The site on this target, a putative pterin-4-alpha-carbinolamine dehydratase from Actinomycetes, poses a problem of mixed chemistry. A largely polar helix face leads into a loop bearing proline and leucine, next to strands that carry arginines, serine and glutamate, with the C-terminal tail nearby. A binder has to cover the nonpolar surface while compensating any polar groups it takes away from water.

Target sequence: MAELLTDEELTSALTHLPLWRRDGSTIVRSVELASFPQAIQVVNRVAEIAENDDHHPDIDIRWRTLTFVLSTHSAGGLTAKDTALATEIDAVIEAVHPGTTEA

Starting nanobody (VHH): EVQLVESGGGLVQPGGSLTLSCAASGFTISDIQVAWYRQAPGKKRELVAGVDEDGDIYYMDSVKGRFTISRDNAKNSVYLQMNSLRAEDTAVYYCAAYIHDENNIAKSYWGQGTLVTVSS

Predicted starting complex, target first:
């Protein structure tokens, strides 16, 4: 059974996940991809990771904008599974659509 | 246009000090998460210090007590005061800002970096 992160543990983890924000008992990231097919490509890659980890995000798809919402329902909040999945989702997005780094 | 420009890098002896500056334009720095990262040759980029959206400051363990981050809203700038420098602090230092737009789309913006060399 995954254990809830303490506020200190979550704050520390979020310093390494700056594109994610805490929203109550969840963490959330929204990202705009270059096209709808690119957005679906991200979703498909995330789906494979989530299935292998047996830990799945809520995904909202609005055209080329994706919103990922992570929590561990069985624990009633946020666990290390959530922050680990967030890290993997960031890596997928970077691989498919290299960042919004200013030129 | 959003821009971040780092300055203040240079060559310094172990035990020395440097102040890095990150001047921002195209956005207001006061409510934005801003962080300093560094990348030594052959290593992954790593977080050094930052200030979050609520104004809370954080540091990596190896720099805590030696480095101080500060924000000057009037100059729209963030600073990294680096004291007691060590050879392992040698790296290119980058300033990054993380901006959520009106639709909550998160984007990262990076400067070009400033080199710090600590040489015995």
């Amino acid at each position: 059974m995954a254990e809830l992160l303490t506020d200190e543990e979550l704050t520390s983890a979020l310093t390494h996940l700056p594109l994610w924000r805490r929203d109550g008992s969840t963490i959330v990231r929204s990202v705009e991809l270059a096209s709808f097919p690119q957005a679906i490509q991200v979703v498909n890659r995330v789906a494979e990771i989530a299935e292998n980890d047996d830990h799945h995000p809520d995904i909202d798809i609005r055209w080329r904008t994706l919103t990922f919402v992570l929590s561990t329902h069985s624990a009633g909040g946020l666990t290390a599974k959530d922050t680990a999945l967030a890290t993997e989702i960031d890596a997928v997005i970077e691989a498919v659509h290299p960042g919004t780094t200013e030129a | 246009e959003v821009q971040l420009v780092e300055s203040g890098g240079g060559l310094v002896q172990p035990g020395g000090s440097l102040t890095l500056s990150c001047a921002a334009s195209g956005f207001t720095i006061s409510d934005i998460q801003v962080a300093w990262y560094r990348q030594a040759p052959g290593k992954k980029r790593e977080l050094v210090a930052g200030v979050d959206e609520d104004g809370d400051i954080y540091y990596m363990d190896s720099v805590k007590g030696r480095f101080t981050i500060s924000r000057d809203n009037a100059k729209n700038s963030v600073y990294l005061q680096m004291n007691s420098l060590r050879a392992e602090d040698t790296a290119v230092y980058y300033c990054a800002a993380y901006i959520h737009d009106e639709n909550n789309i998160a984007k990262s913006y990076w400067g070009q970096g400033t080199l710090v060399t600590v040489s015995s």

The structures and all judgments about binding here come from computation, not from experiment. Residues are numbered sequentially along each chain, without an antibody numbering scheme.

At the outset, the binder's Leu47 and Tyr58 lie against target His16 and Thr15 in the helix. Its Gln33, Tyr98 and Ala106 cover the target's Pro18–Leu19 loop, and its Glu53 and His100 engage target Arg21. Binder Ile105 rests on the strands around target Ser30. Each candidate is made from the best design so far, the baseline, and compared with it.

## Candidate 1: Asp56Arg

The binder's Asp56, in CDR2, has no steady contact with the target. Replacing it with arginine is expected to help, and this candidate becomes the baseline.

Arg56 lies against target Thr11, despite approaching the like charge of target Arg22. The whole pose shifts: binder Tyr58 adds contacts with target Ser12 and His16, and binder Lys107 hydrogen-bonds to the backbone of target Thr100. Meanwhile, binder Ile105 leaves target Thr65, and binder Ala106 loses its backbone hydrogen bond with target Ser30. The benefit may come from this reseating as much as from arginine's reach.

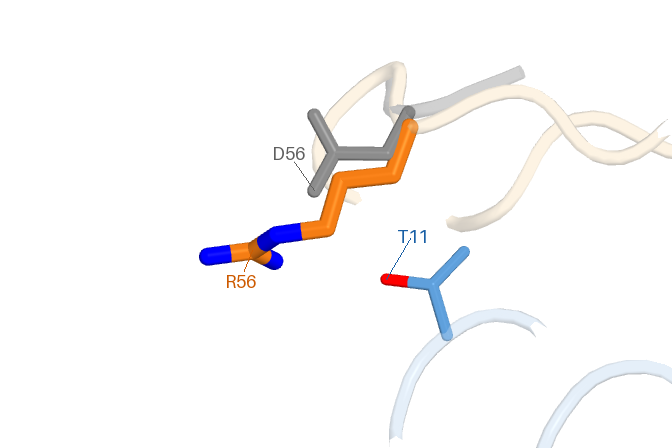
Asp56Arg beside target Thr11, with the old binder laid onto the new pose, the old side chain gray, the new one orange and the target blue. Each close-up shows one of several predicted models, with close polar atoms joined by dashes; the description keeps to bonds found in a majority of the models.

## Candidate 2: Ile105Gln

In the shifted pose, CDR3 residue Ile105 rests against target Ser30. Glutamine here is expected to hurt, so isoleucine stays.

Gln105 touches target Ser30 and Val31 and hydrogen-bonds to the Glu32 backbone. However, the binder's Lys107 and Ser108 lose interactions with Thr100 and Thr101 in the target's tail. The local gains seem not to cover that cost.

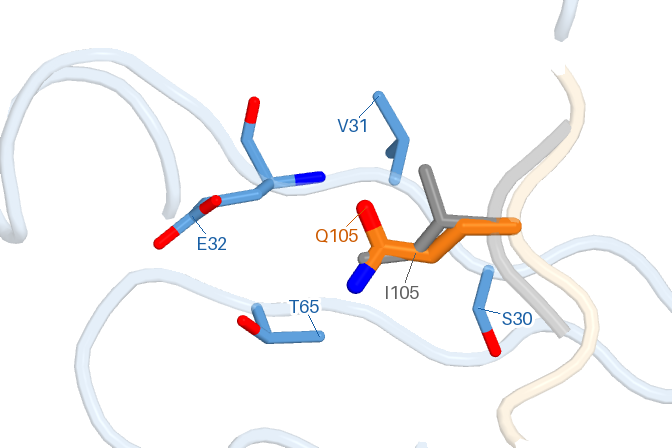
Ile105Gln with target Ser30, Val31, Glu32 and Thr65.

## Candidate 3: Ile105Ser

The same isoleucine beside target Ser30 now becomes a small, polar serine. This mutation is expected to hurt and is dropped.

Ser105 only grazes Ser30, and the same tail interactions disappear as with glutamine. That shared loss suggests isoleucine helps hold CDR3 in a shape that meets the tail.

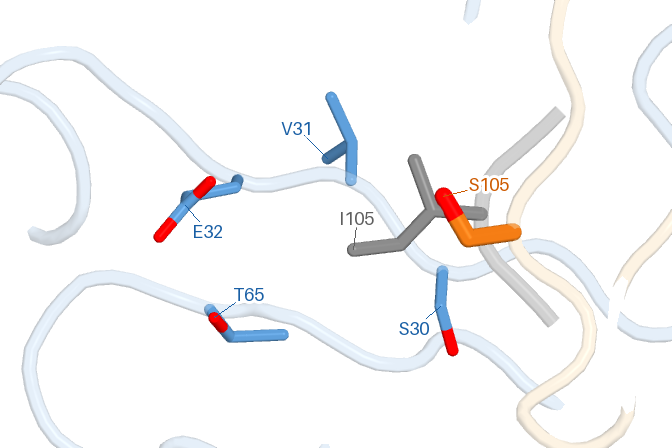
Ile105Ser near target Ser30, Val31, Glu32 and Thr65.

## Candidate 4: Gln33Lys

Gln33 in CDR1 leans on target Pro18. A lysine in its place is expected to help, and it joins Arg56 in the baseline.

Lys33 keeps the proline contact and adds hydrogen bonds to the backbone of target Leu14 and Trp20. The likely advantage lies in lysine's construction: its hydrocarbon stem can lie along the proline ring while its ammonium tip reaches carbonyl oxygens around the loop.

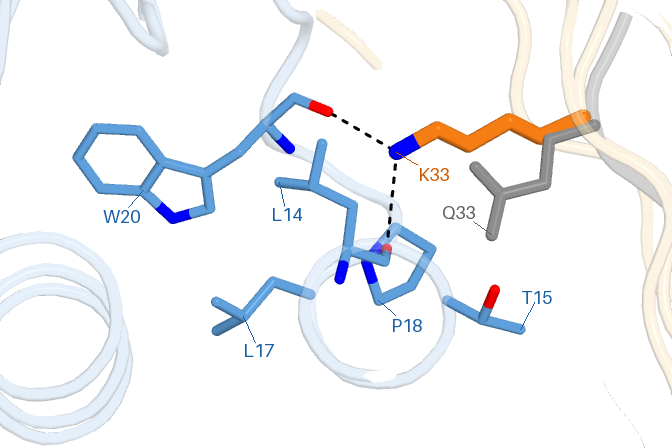
Gln33Lys with target Leu14, Thr15, Leu17, Pro18 and Trp20.

## Candidate 5: Asn104Gly

Asn104 in CDR3 only brushes target Arg21 and Ser30. Removing its side chain is expected to make little difference, and the baseline stands.

Gly104 retains a faint contact with Ser30. The asparagine side chain apparently contributes little in this setting.

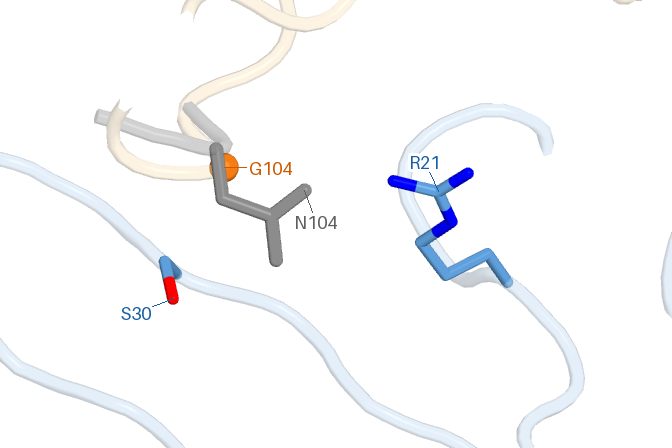
Asn104Gly beside target Arg21 and Ser30.

## Candidate 6: Ala106Phe

CDR3 residue Ala106 sits against target Leu19. Enlarging it to phenylalanine is expected to hurt, so alanine is retained.

Phe106 reaches both Leu19 and Arg21 of the target, but binder His100 no longer nestles against Arg21. The ring probably competes for surface that another binder residue already uses.

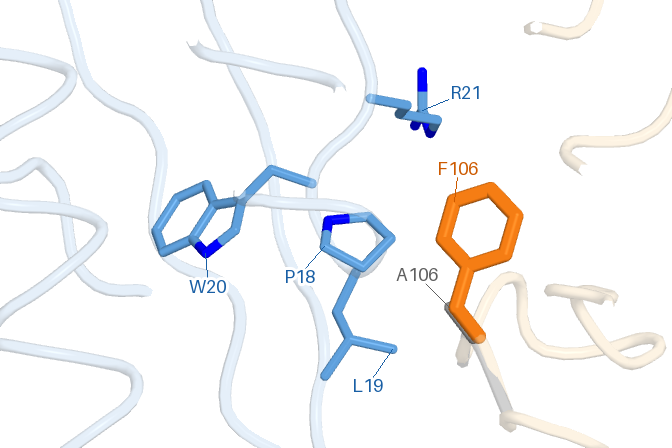
Ala106Phe with target Pro18, Leu19, Trp20 and Arg21.

## Candidate 7: Ser108Met

Ser108 in CDR3 pairs its backbone with those of target Thr101 and Ala103, and its hydroxyl also bonds to the Thr101 backbone. The mutation to methionine is expected to hurt and is not kept.

Met108 preserves the backbone pairing but cannot replace the hydroxyl's bond. That loss, or the added bulk, may outweigh a new hydrogen bond between binder Lys33 and the backbone of target Leu17.

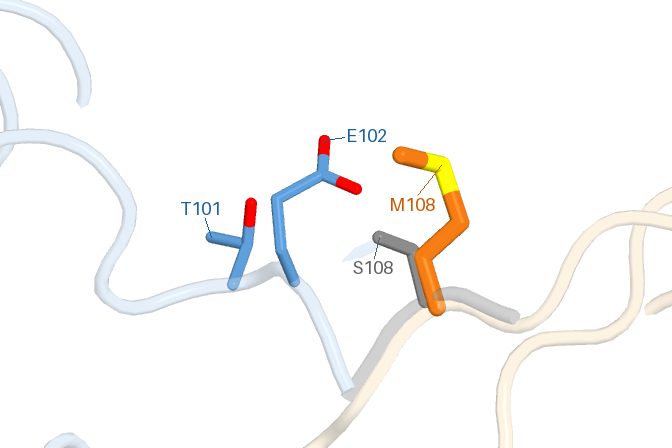
Ser108Met beside target Thr101 and Glu102.

## Candidate 8: His100Phe

His100 in CDR3 lies against target Arg21 and hydrogen-bonds to it. Exchanging its ring for phenylalanine's is expected to help; the baseline now carries Gln33Lys/Asp56Arg/His100Phe.

Phe100 gives up the hydrogen bond but spans target Leu19 and Arg21. Binder Tyr98 also gains contact with Leu19, and the backbones of binder Asn103 and Asn104 form hydrogen bonds with target Ser30. Binder Ile105 loses touch with target Val31, and the binder's Ser108 hydroxyl loses its bond to target Thr101. A nonpolar ring plausibly suits the surface formed by leucine and arginine's hydrocarbon stem, though the CDR3 adjustments may also contribute.

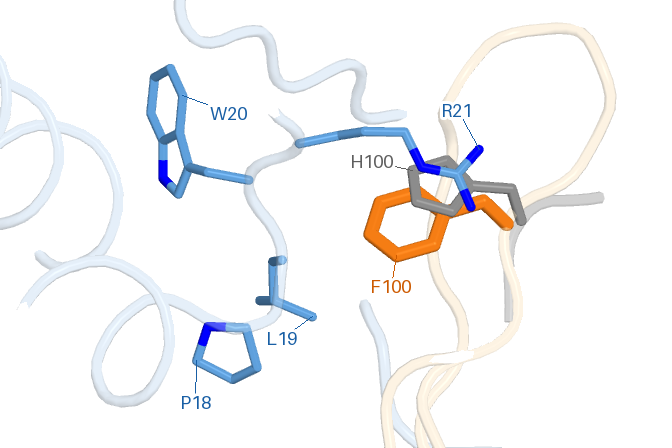
His100Phe with target Pro18, Leu19, Trp20 and Arg21.

## Candidate 9: Tyr98Trp

Tyr98 in CDR3 covers target Pro18 and Leu19. Tryptophan is expected neither to help nor to hurt, and tyrosine stays.

Trp98 touches Pro18 but no longer Leu19. Its broader ring may compensate over the proline, although the contacts alone do not establish that.

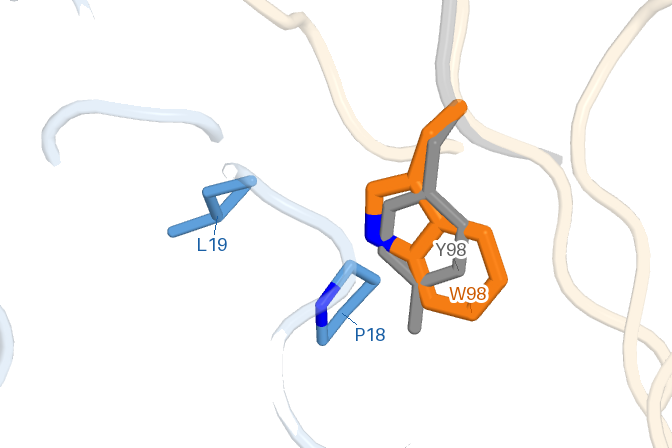
Tyr98Trp beside target Pro18 and Leu19.

## Candidate 10: Asn104Gly

Glycine is tried again, now that binder Asn104 makes a main-chain hydrogen bond with target Ser30. No appreciable change is expected, so the baseline keeps asparagine.

Gly104 makes only glancing contact with target Arg21 and Ser30. The bonds from binder positions 103 and 104 to Ser30 disappear, as does the salt bridge from binder Glu53 to Arg21. These polar interactions may be worth little on balance, perhaps because water can replace them.

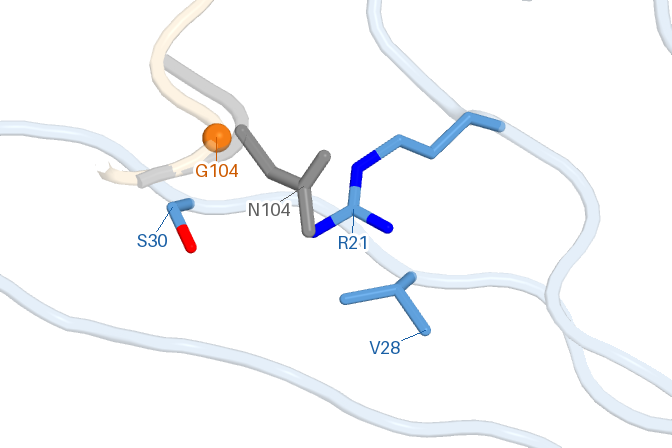
Asn104Gly with target Arg21, Val28 and Ser30.

## Candidate 11: Tyr58Ala

Tyr58 in CDR2 stretches across Ser12, Thr15 and His16 of the target helix. Cutting it back to alanine is expected to be roughly neutral, and the mutation is not adopted.

Ala58 meets target Thr11 and Thr15, while binder Ser108 regains its side-chain bond to the backbone of target Thr101. The aromatic ring seems dispensable, despite the surface it covers.

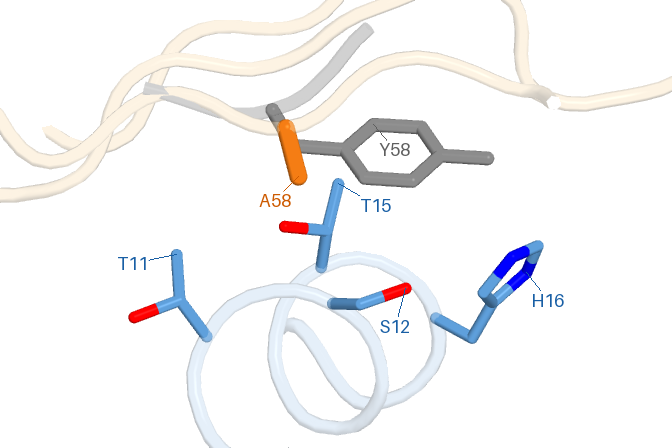
Tyr58Ala with target Thr11, Ser12, Thr15 and His16.

## Candidate 12: Arg56Tyr

The binder's Arg56 now contacts target Thr11 and Arg22, placing positive charges close together. An uncharged tyrosine is expected to hurt, leaving arginine in place.

Tyr56 keeps Thr11 but loses Arg22. Arginine side chains can associate despite their like charge, and here the contact may be worth more than any repulsion costs.

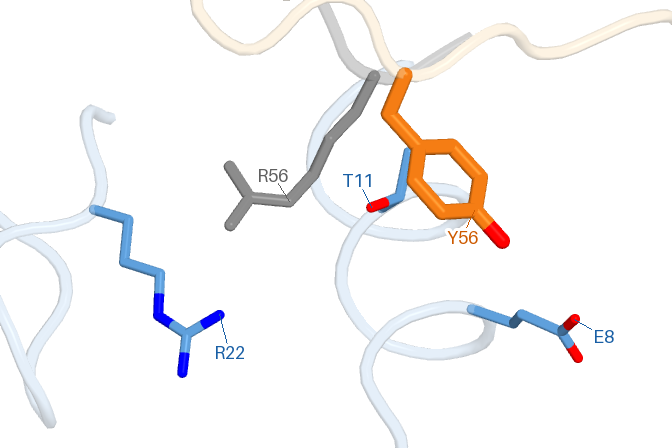
Arg56Tyr near target Glu8, Thr11 and Arg22.

## Candidate 13: Ala106Leu

Binder Ala106, still against target Leu19, is changed to leucine. The mutation is expected to hurt and is set aside.

Leu106 touches Leu19, but binder Phe100 loses that contact, and binder Asn103 and Asn104 lose their backbone bonds to target Ser30. New contacts from binder Ile105 to target Val31 and Glu32 do not appear to compensate. As with phenylalanine, bulk at 106 seems to interfere with position 100.

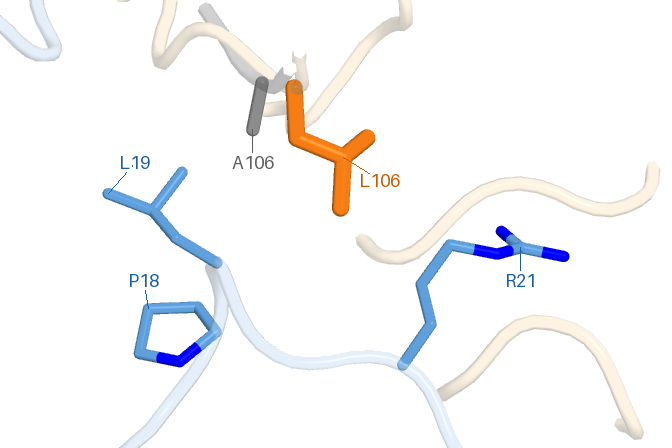
Ala106Leu with target Pro18, Leu19 and Arg21.

## Candidate 14: Ala106Val

Valine is next to replace the binder alanine beside target Leu19. Predicted binding is about the same, and the baseline is unchanged.

Val106 contacts Leu19 without dislodging binder Phe100, although the backbone bond from binder Asn104 to target Ser30 is lost. This fits a size limit that admits valine but not the longer leucine or phenylalanine.

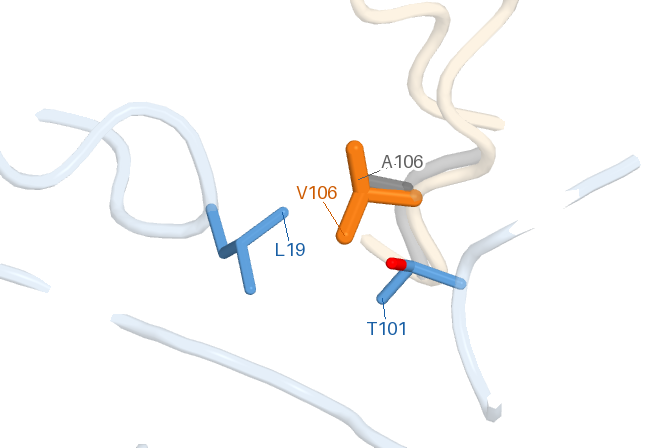
Ala106Val beside target Leu19 and Thr101.

## Candidate 15: Arg56Thr

Threonine replaces binder Arg56, which lies against target Thr11 and Arg22. The shorter residue is expected to hurt, so arginine remains.

Thr56 touches only Thr11, and binder Asn104 loses its backbone bond with target Ser30. Since tyrosine and threonine both keep Thr11, that contact alone is unlikely to explain arginine's advantage. Its length or charge probably matters.

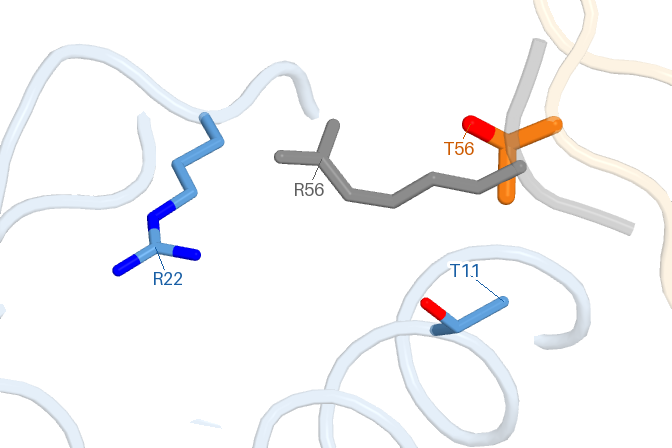
Arg56Thr with target Thr11 and Arg22.

## Candidate 16: Tyr58Val

Binder Tyr58, along target Ser12, Thr15 and His16, now becomes valine. This is expected to hurt, and tyrosine is kept.

Val58 contacts target Thr11, Ser12 and Thr15, while binder Arg56 loses its contact with target Arg22. Removing the ring is not a sufficient explanation, because alanine is tolerated. Valine's branching close to the backbone may instead disturb how Arg56 sits.

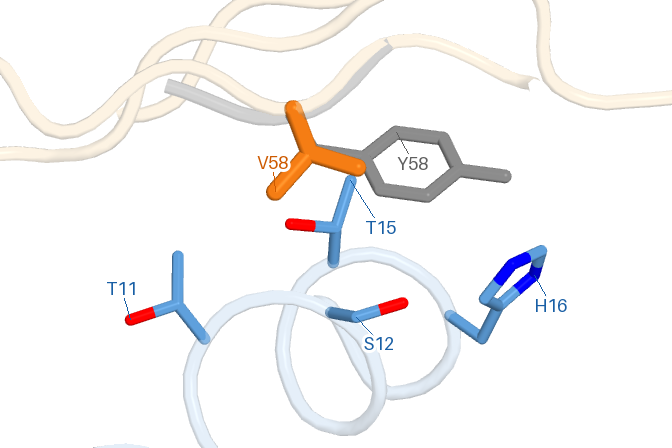
Tyr58Val with target Thr11, Ser12, Thr15 and His16.

## Candidate 17: Ile105Tyr

Binder Ile105, resting on target Ser30, is exchanged for tyrosine. The aromatic replacement is expected to hurt, and the baseline holds.

Tyr105 spreads across target Ser30, Val31 and Glu32 with no evident loss elsewhere, so the contacts do not explain the result. A preference for isoleucine's branched, nonpolar shape would fit all the replacements tried here, but remains an inference.

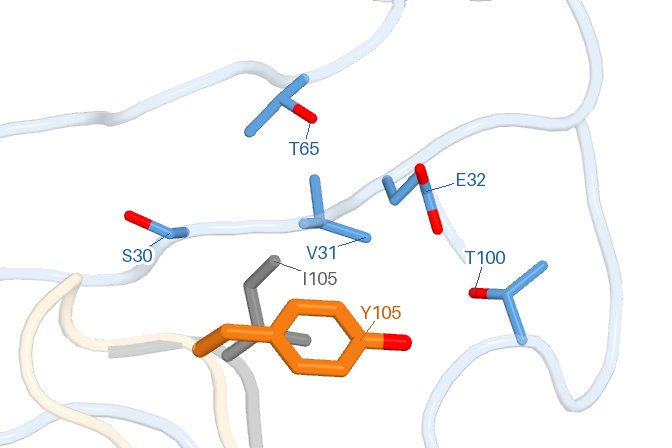
Ile105Tyr near target Ser30, Val31, Glu32, Thr65 and Thr100.

## The resulting design

The best design is candidate 8, carrying Gln33Lys/Asp56Arg/His100Phe. It is predicted to be a far better binder than the starting nanobody, and its interface is modelled with confidence.

Final sequence: EVQLVESGGGLVQPGGSLTLSCAASGFTISDIKVAWYRQAPGKKRELVAGVDEDGRIYYMDSVKGRFTISRDNAKNSVYLQMNSLRAEDTAVYYCAAYIFDENNIAKSYWGQGTLVTVSS

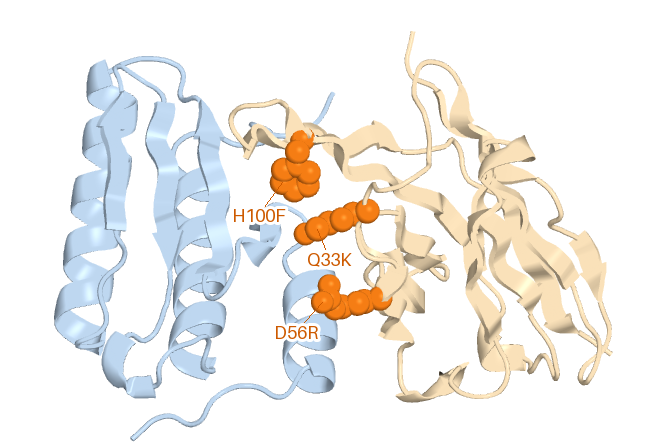
The whole final complex, with the target pale blue, the binder pale orange and the side chains from Gln33Lys/Asp56Arg/His100Phe as orange spheres.

## What this target wants from a binder

The predictions favor nonpolar cover over the target's Pro18, Leu19 and Arg21. That means phenylalanine at binder position 100, supported by an aromatic residue at 98, where tyrosine and tryptophan do about equally well. They also favor lysine at binder position 33, lying along the proline and donating hydrogen bonds to the target backbone, at Pro18 and Trp20 in the final model.

On the helix side, arginine is the preferred residue tried at binder position 56, reaching target Thr11 and Arg22 despite the like charge. Binder position 58 accepts tyrosine or alanine. In CDR3, the models favor isoleucine at 105 against target Ser30, a small residue at 106 against target Leu19, and serine at 108 alongside the target's tail, while 104 tolerates glycine. The binder's Leu47, Glu53, Asn103 and Tyr109 also contact the target, but their preferences are untested.

The binder changes to avoid are leucine or phenylalanine at 106, glutamine, serine or tyrosine at 105, methionine at 108, valine at 58, and aspartate, tyrosine or threonine at 56. Several of these touch more of the target themselves while costing a neighbor its contacts, so the predictions favor side chains that fit their own site and leave the surrounding interface well seated.